# Shaping a minibinder to a DUF1893 domain-containing protein

The binder covers a largely nonpolar patch of helices on its target, a DUF1893 domain-containing protein from unclassified Oscillospiraceae. Proline-containing loops flank the patch, and a few charged side chains punctuate it.

Target sequence: MNTIENAKNELKTKELTFVAMGVNSTWEEADYHTGLLLNKLREDKNSLSGTVAAAHRIGRADALLLSYGGIRELFAEIISIPATEALRASGIKVTYEELVDVILPDRAPEAAALEQKCLDIRSAFQAYEFFDQLLPREEAAGKVCPCQAEEAAEA

Starting minibinder, 65 residues: SPPLSPAQRALLERYVEQFREYLLRVFPSERLRRSPYYDFLMEGFVEAAIAEIRREGAARRRRRQ

A model of the two together, with the target as the first chain:
Amino acid sequence: MNTIENAKNELKTKELTFVAMGVNSTWEEADYHTGLLLNKLREDKNSLSGTVAAAHRIGRADALLLSYGGIRELFAEIISIPATEALRASGIKVTYEELVDVILPDRAPEAAALEQKCLDIRSAFQAYEFFDQLLPREEAAGKVCPCQAEEAAEA
Amino acid sequence: SPPLSPAQRALLERYVEQFREYLLRVFPSERLRRSPYYDFLMEGFVEAAIAEIRREGAARRRRRQ
Repeated sequence: MNTIENAKNELKTKELTFVAMGVNSTWEEADYHTGLLLNKLREDKNSLSGTVAAAHRIGRADALLLSYGGIRELFAEIISIPATEALRASGIKVTYEELVDVILPDRAPEAAALEQKCLDIRSAFQAYEFFDQLLPREEAAGKVCPCQAEEAAEA
Repeated sequence: SPPLSPAQRALLERYVEQFREYLLRVFPSERLRRSPYYDFLMEGFVEAAIAEIRREGAARRRRRQ
């Protein structure tokens, strides 16, 4: 059985910055950043469903994506107010050591870069679609879609 | 908002360079660096860094008064 205490222990003992523990799978990252979560959800949206997660630093973009992935509970060492609002709106239990007004650029640079841009995004699905449009999607088997390589240019 | 001081602009430039180095480390793929996501992150980071630099400047002024 996976509890939030198990996830917190894994975070510390393995020197991770993110872990999500499910019944049949565990996802661990020593150097977590928001783009890794986006790619994880692209590969398998259900891989995080029902998991308990522990992380060092969570901003609103991370929270919206975790909500899209359907996690059950999150512990964060540092989390922003907008991130807690996104998680709670999806019924996800949130605990933390430190609550901040916004994620600071020196602590979680990618999360901070995304923080303000996600304030107007209200749904987890909108967030996923928004980010999925920005980062080119690899095909199944790892190829990039060539969106701009249409026949072109008969003017 | 008032323009950043020369010291604040220098600090911003250091933040941006550190962020660029961070992105090269965590996103080694050339695909990211050519993607709209990279530009989006750079824009957002600059905005966040400016906001933090301004917040620190205001806090210092209050402590001196």

All structures and binding outcomes here are computed rather than measured in a laboratory.

In the binder's helix 1, F19 and Y22 rest on target P109, while R25 forms a salt bridge with target D31. Helix 2 reaches target E138, and helix 3 lays F40 and L41 against target L114. Each variant is built from and compared with the best design so far, the incumbent. Replacements are always in the binder, and target residues are labelled as such.

## The contacts around target E110 and L134

R31Y/Y37V greatly reduces predicted binding. In the incumbent, R31 of helix 2 lies against target E138. Y37 of helix 3 covers target L134 and L135, hydrogen-bonds to target E110, and shares a backbone hydrogen bond with target L134. Valine has neither tyrosine's reach nor its hydroxyl, a plausible cost, but the variant cannot be placed reliably and either replacement could be responsible.

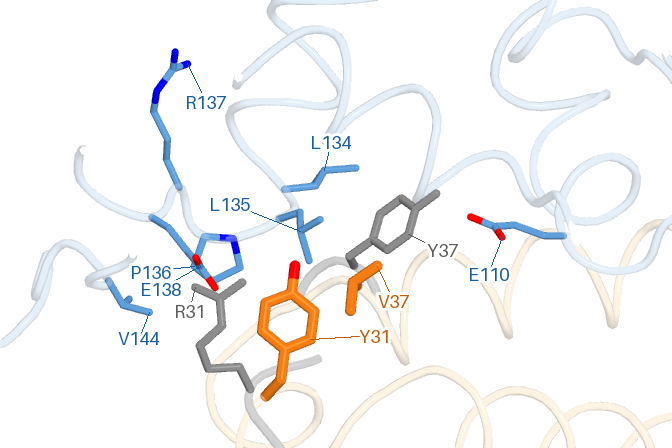
Y37V and R31Y are overlaid on the incumbent's pose, with old side chains gray, new ones orange, and target residues, including E110, L134, L135 and E138, blue. Dashes in these pictures mark polar contacts in a single prediction; the text follows the consensus of the predictions, so the two can differ.

With Y37F/E43D, predicted binding is reduced. F37 retains a ring against target L134 and L135 and adds target F131, but both hydrogen bonds disappear. Further along helix 3, E43 had a salt bridge with target K117, which the shorter aspartate only grazes. The lost polar interactions probably outweigh the packing gained.

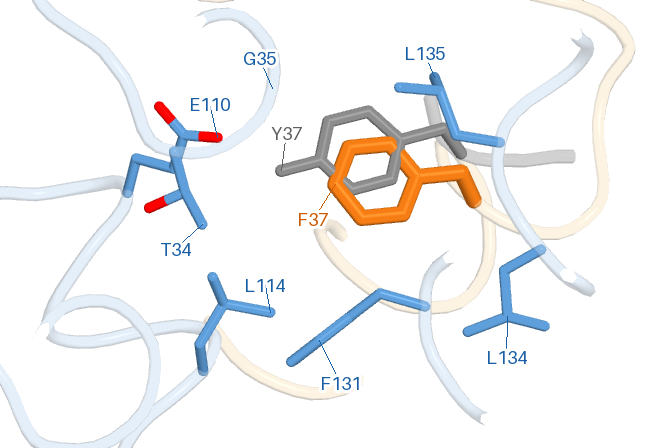
Y37F is shown with target E110, F131, L134 and L135.

Predicted binding is sharply reduced by F27I/G44E, and no dependable pose emerges. F27, in the loop after helix 1, had contacted target H33, G35 and E110. G44 of helix 3 sits close to target A112, A113 and K117, where a glutamate may lack room, although its effect cannot be separated from the loop change.

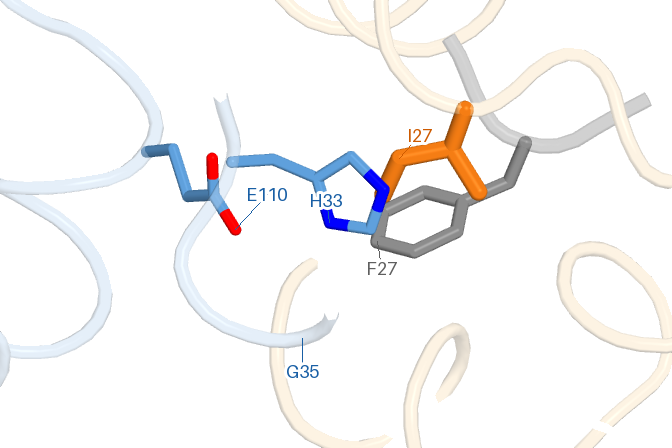
F27I is shown with target H33, G35 and E110.

F19I/R31N reduces predicted binding. I19 still meets target P109, whereas N31 gives up arginine's contact with target E138 and finds no lasting partner. Shorter reach at 31 may matter, as may losing a flat ring against proline at 19. New contacts elsewhere, including a salt bridge from binder E47 to target K117, apparently do not compensate.

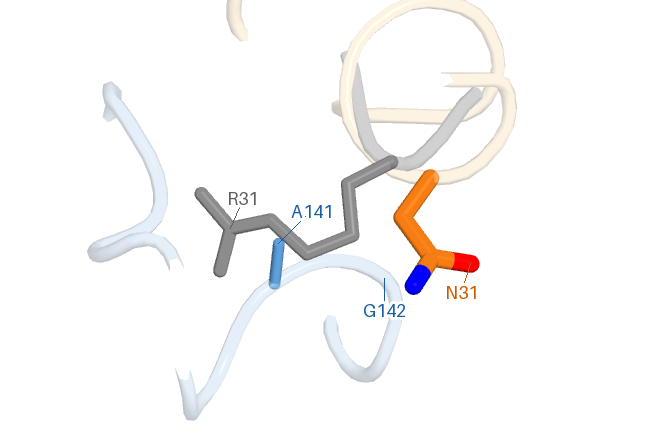
R31N is shown near target A141 and G142, with the incumbent overlaid on the variant's pose.

For L41D/R55Y, predicted binding is greatly reduced, leaving the binder's placement uncertain. In helix 3, L41 had nestled against target E110 and L114, while R55 only brushed target L104. Aspartate is the likelier culprit, since it would put a negative charge beside both a glutamate and a nonpolar side chain.

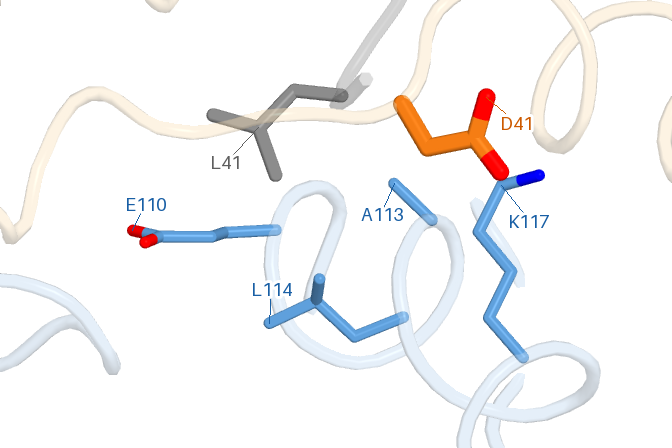
L41D is overlaid on the incumbent's pose beside target E110, A113, L114 and K117.

## The target's H33 loop and L114 patch

R25M/S35Q leaves predicted binding essentially unchanged, so the starting design remains the incumbent. M25 loses the salt bridge to target D31, while Q35, in the loop before helix 3, keeps serine's contact with target P136. The salt bridge may contribute little, as is common where water competes for charges.

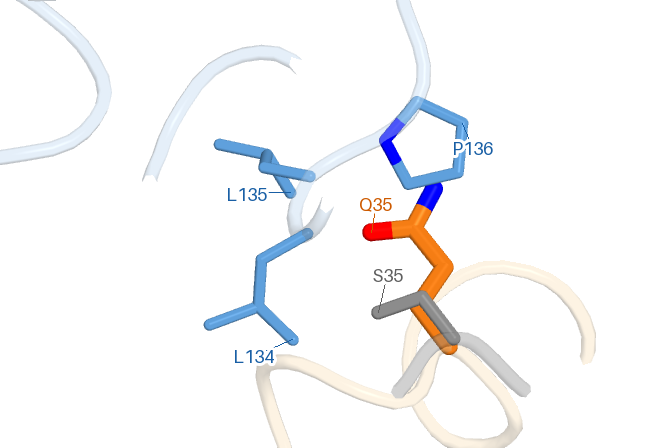
S35Q is shown with target L134, L135 and P136.

F27M/F45D strongly reduces predicted binding and yields no trustworthy pose. Flexible methionine replaces the ring beside target H33, and aspartate replaces the helix 3 ring that covers target P105 and P109. Prolines offer good stacking surfaces for aromatic rings but little for a carboxylate, which makes F45D a reasonable suspect.

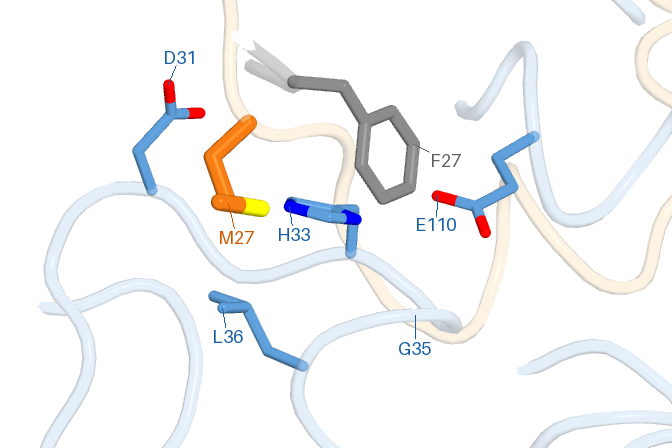
F27M is overlaid on the incumbent's pose near target H33, G35 and E110.

Predicted binding is improved by L24A/F40L, and both replacements are carried forward. Position 24 in helix 1 has no stable target contact before or after. L40 keeps phenylalanine's contacts with target L114, K117 and F130 but releases target L134, which binder P36 now covers. Binder E47 also gains a salt bridge to target K117. The smaller leucine may let helix 3 settle more comfortably, though L24A could contribute indirectly.

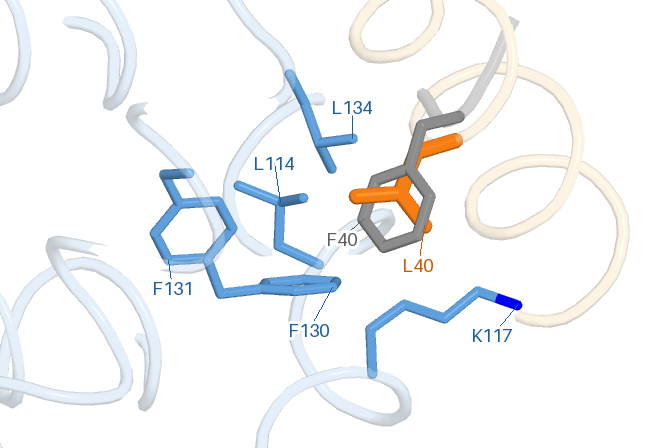
F40L is shown with target L114, K117, F130 and L134.

## Target P105, P109 and the surrounding surface

With F19I/A49I, predicted binding is greatly reduced. I19 only skims target P109, on which phenylalanine had rested. In helix 3, I49 presses against target P105, which alanine scarcely reached, and binder F45 moves off that proline toward target E110 and A113. The extra bulk at 49 may displace a more useful contact.

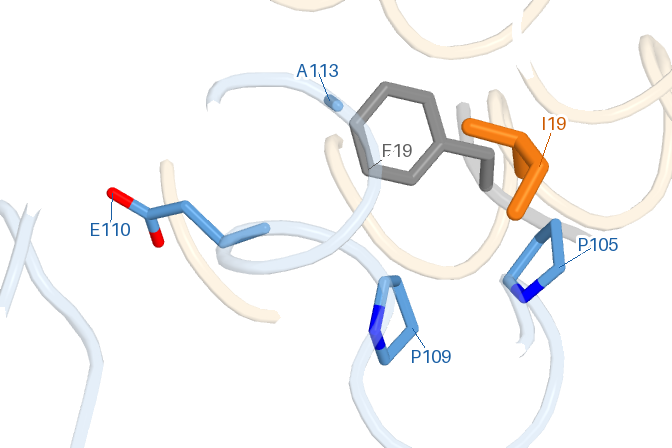
F19I is shown with target P105, P109, E110 and A113.

V26I/F45H sharply reduces predicted binding, and the complex cannot be modelled with confidence. V26 of helix 1 had touched target H33, and isoleucine adds just one carbon. Histidine is aromatic but smaller and more polar than phenylalanine, so it may cover target P105 and P109 poorly.

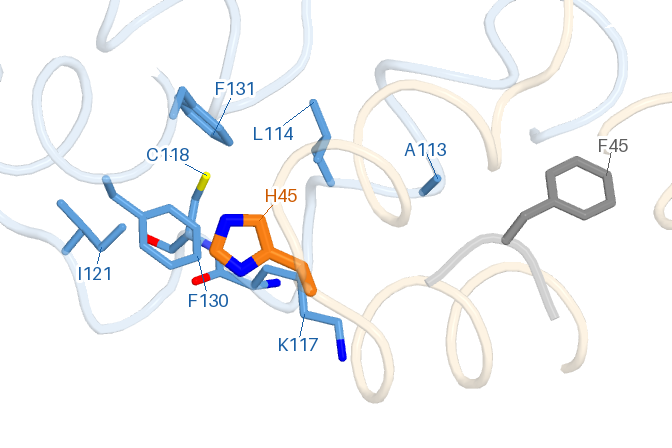
F45H is overlaid on the incumbent's pose, with target A113, L114, K117 and F130 among the residues drawn.

E21R/V26I improves predicted binding and becomes the incumbent. I26 keeps the contact with target H33, while position 21, also in helix 1, has no steady target partner with either charge. Elsewhere, binder Y15 gains target D106 and binder R55 gains target V102, though F27 and E43 lose some packing. These contacts do not clearly explain the gain. Because V26I is acceptable here, F45H probably caused the previous variant's decline.

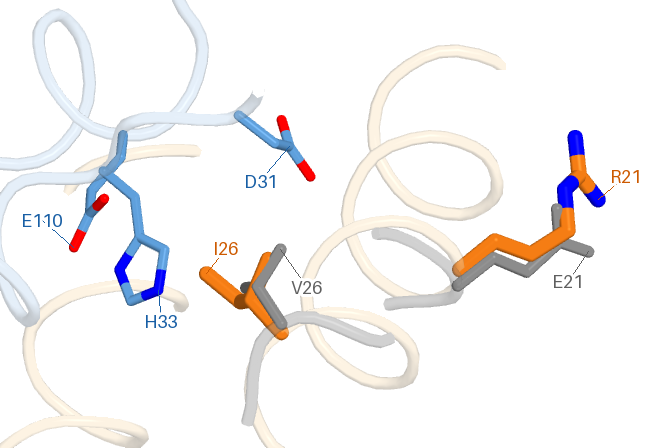
V26I and E21R are shown with target D31, H33 and E110.

Predicted binding is greatly reduced with R31M/F45S, and the binder adopts a different pose. S45 loses both target P105 and P109. R31, which in this incumbent hydrogen-bonds to the backbone of target R137, gives way to a methionine lying against target G35 and L135. Removing two separate anchors may explain the rearrangement.

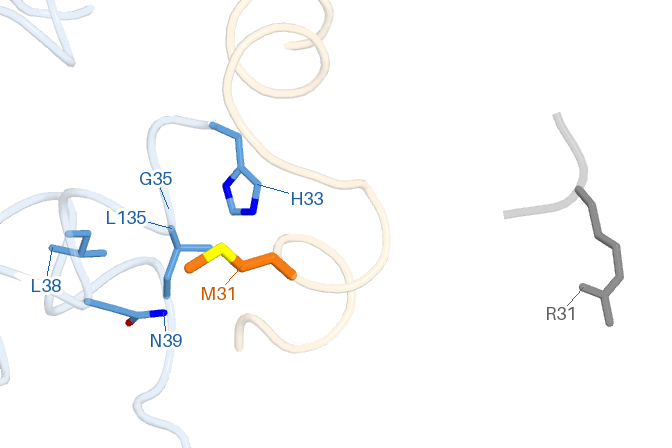
R31M is shown near target H33, G35 and L135, with the incumbent overlaid on the variant's pose.

G44F/R55Y strongly reduces predicted binding. Where glycine hardly met the target, F44 contacts target A113 and K117, but the pose shifts: binder L40 leaves target L114 and binder A48 leaves target A112. Y55 also loses arginine's contact with target V102. The ring at 44 may act as a wedge, although R55Y could share the blame.

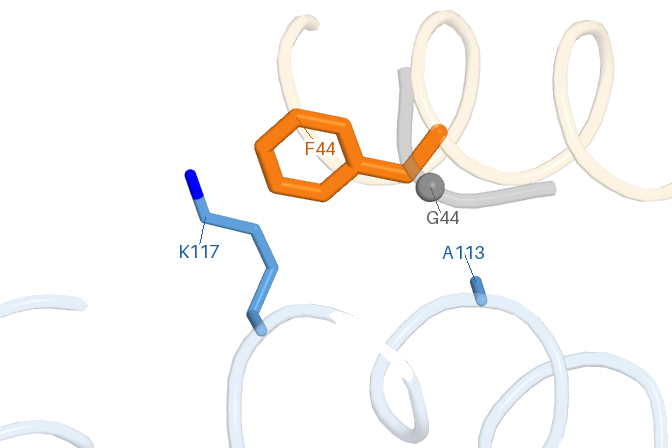
G44F is shown with target A113 and K117.

For F27L/F45Y, predicted binding is improved, and both replacements are kept. F27 by now rests on target L135, which the smaller leucine only brushes. Y45 preserves the contacts with target P105 and P109 and adds target A113, while binder Y22 gains target E110. Tyrosine plausibly helps by extending the six-membered ring's reach, but neither replacement is tested alone.

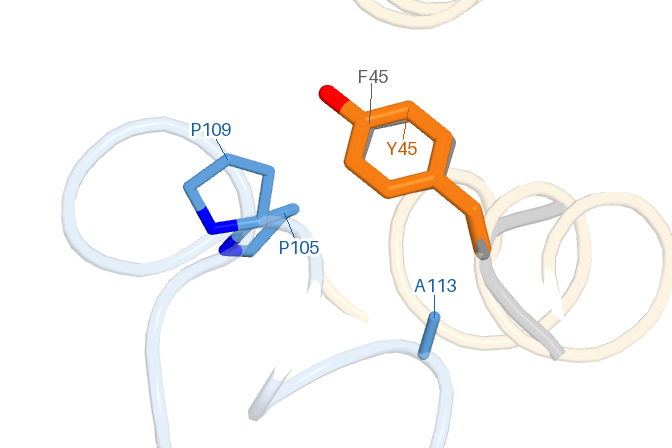
F45Y is shown with target P105, P109 and A113.

## The target's flanking loops and K117

L32M/Y45T greatly reduces predicted binding, with no reliable placement of the binder. L32 of helix 2 had leaned on target P136, and methionine is a fairly conservative substitute. Short, branched threonine is unlikely to span target P105, P109 and A113 as tyrosine does, which fits the other losses involving position 45.

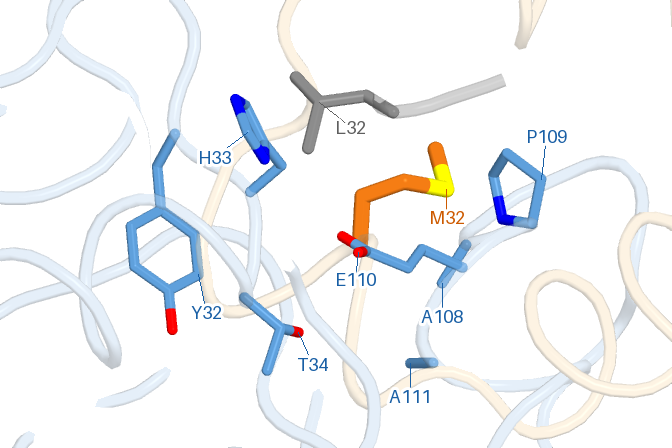
L32M is overlaid on the incumbent's pose, with target Y32, H33, P109 and E110 among the residues drawn.

Predicted binding is reduced by L27I/E43L. I27 loses the light touch on target L135, and uncharged L43 cannot keep the salt bridge to target K117. Binder R31 also lets go of target P136 and R137. Together with the E43D variant, this suggests that glutamate's length and charge both matter at 43.

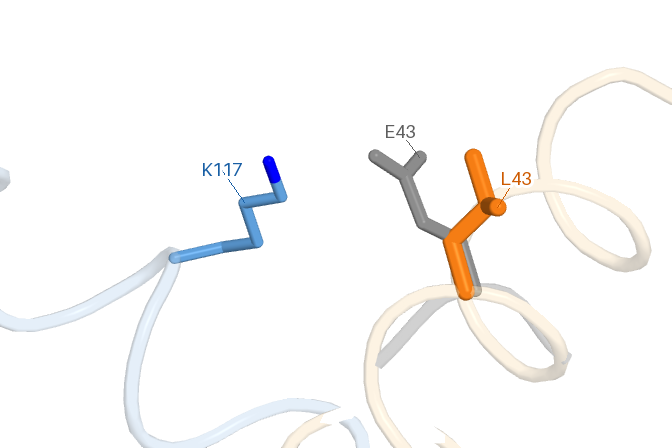
E43L is shown with target K117.

With P28I/E52L, predicted binding is reduced. In helix 3, L52 extends glutamate's contact with target P105 to target L104 and D106, while loop position 28 has no stable target contact in either form. However, binder Y22 loses target P109, and binder R31 loses its hydrogen bond to target R137. Removing proline may loosen the loop between helices 1 and 2, offsetting the added packing.

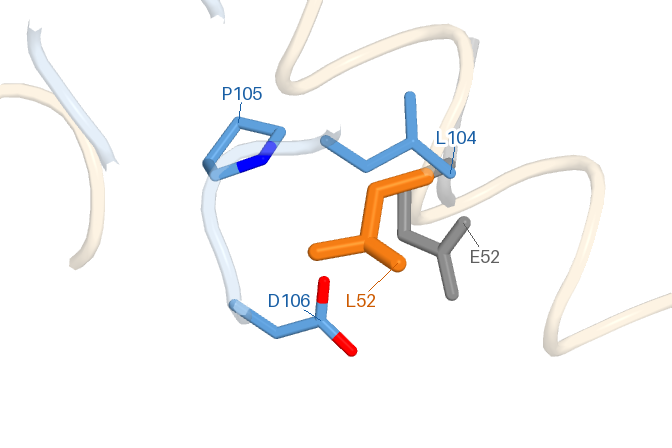
E52L is shown with target L104, P105 and D106.

## The interface as a whole

The best design carries E21R/L24A/V26I/F27L/F40L/F45Y. Its predicted binding is greatly improved over the start, and its interface is modelled with confidence.

Final sequence: SPPLSPAQRALLERYVEQFRRYLARILPSERLRRSPYYDLLMEGYVEAAIAEIRREGAARRRRRQ

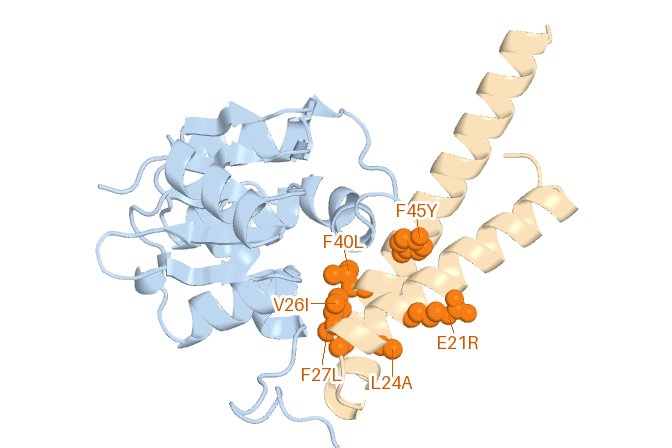
The final complex is shown with the target pale blue, the binder pale orange, and side chains that differ from the start as orange spheres.

Because replacements come in pairs, preferences at single positions remain inferences. The predictions favor an interface carried mainly by helix 3: tyrosine or phenylalanine at 45 over target P105 and P109, leucines at 40 and 41 on target L114, and tyrosine at 37 to cover target L134 and L135 while hydrogen-bonding to target E110. Around this core, they favor glutamate at 43 for target K117, phenylalanine at 19 for target P109, a branched nonpolar residue at 26 for target H33, and arginine at 31 for the backbone of target R137.

They disfavor small polar residues or histidine at 45, a negative charge at 41, added bulk at 44 or 49, and possibly isoleucine at 27 or 28. Extra contacts appear to help only when the established ones across this core survive.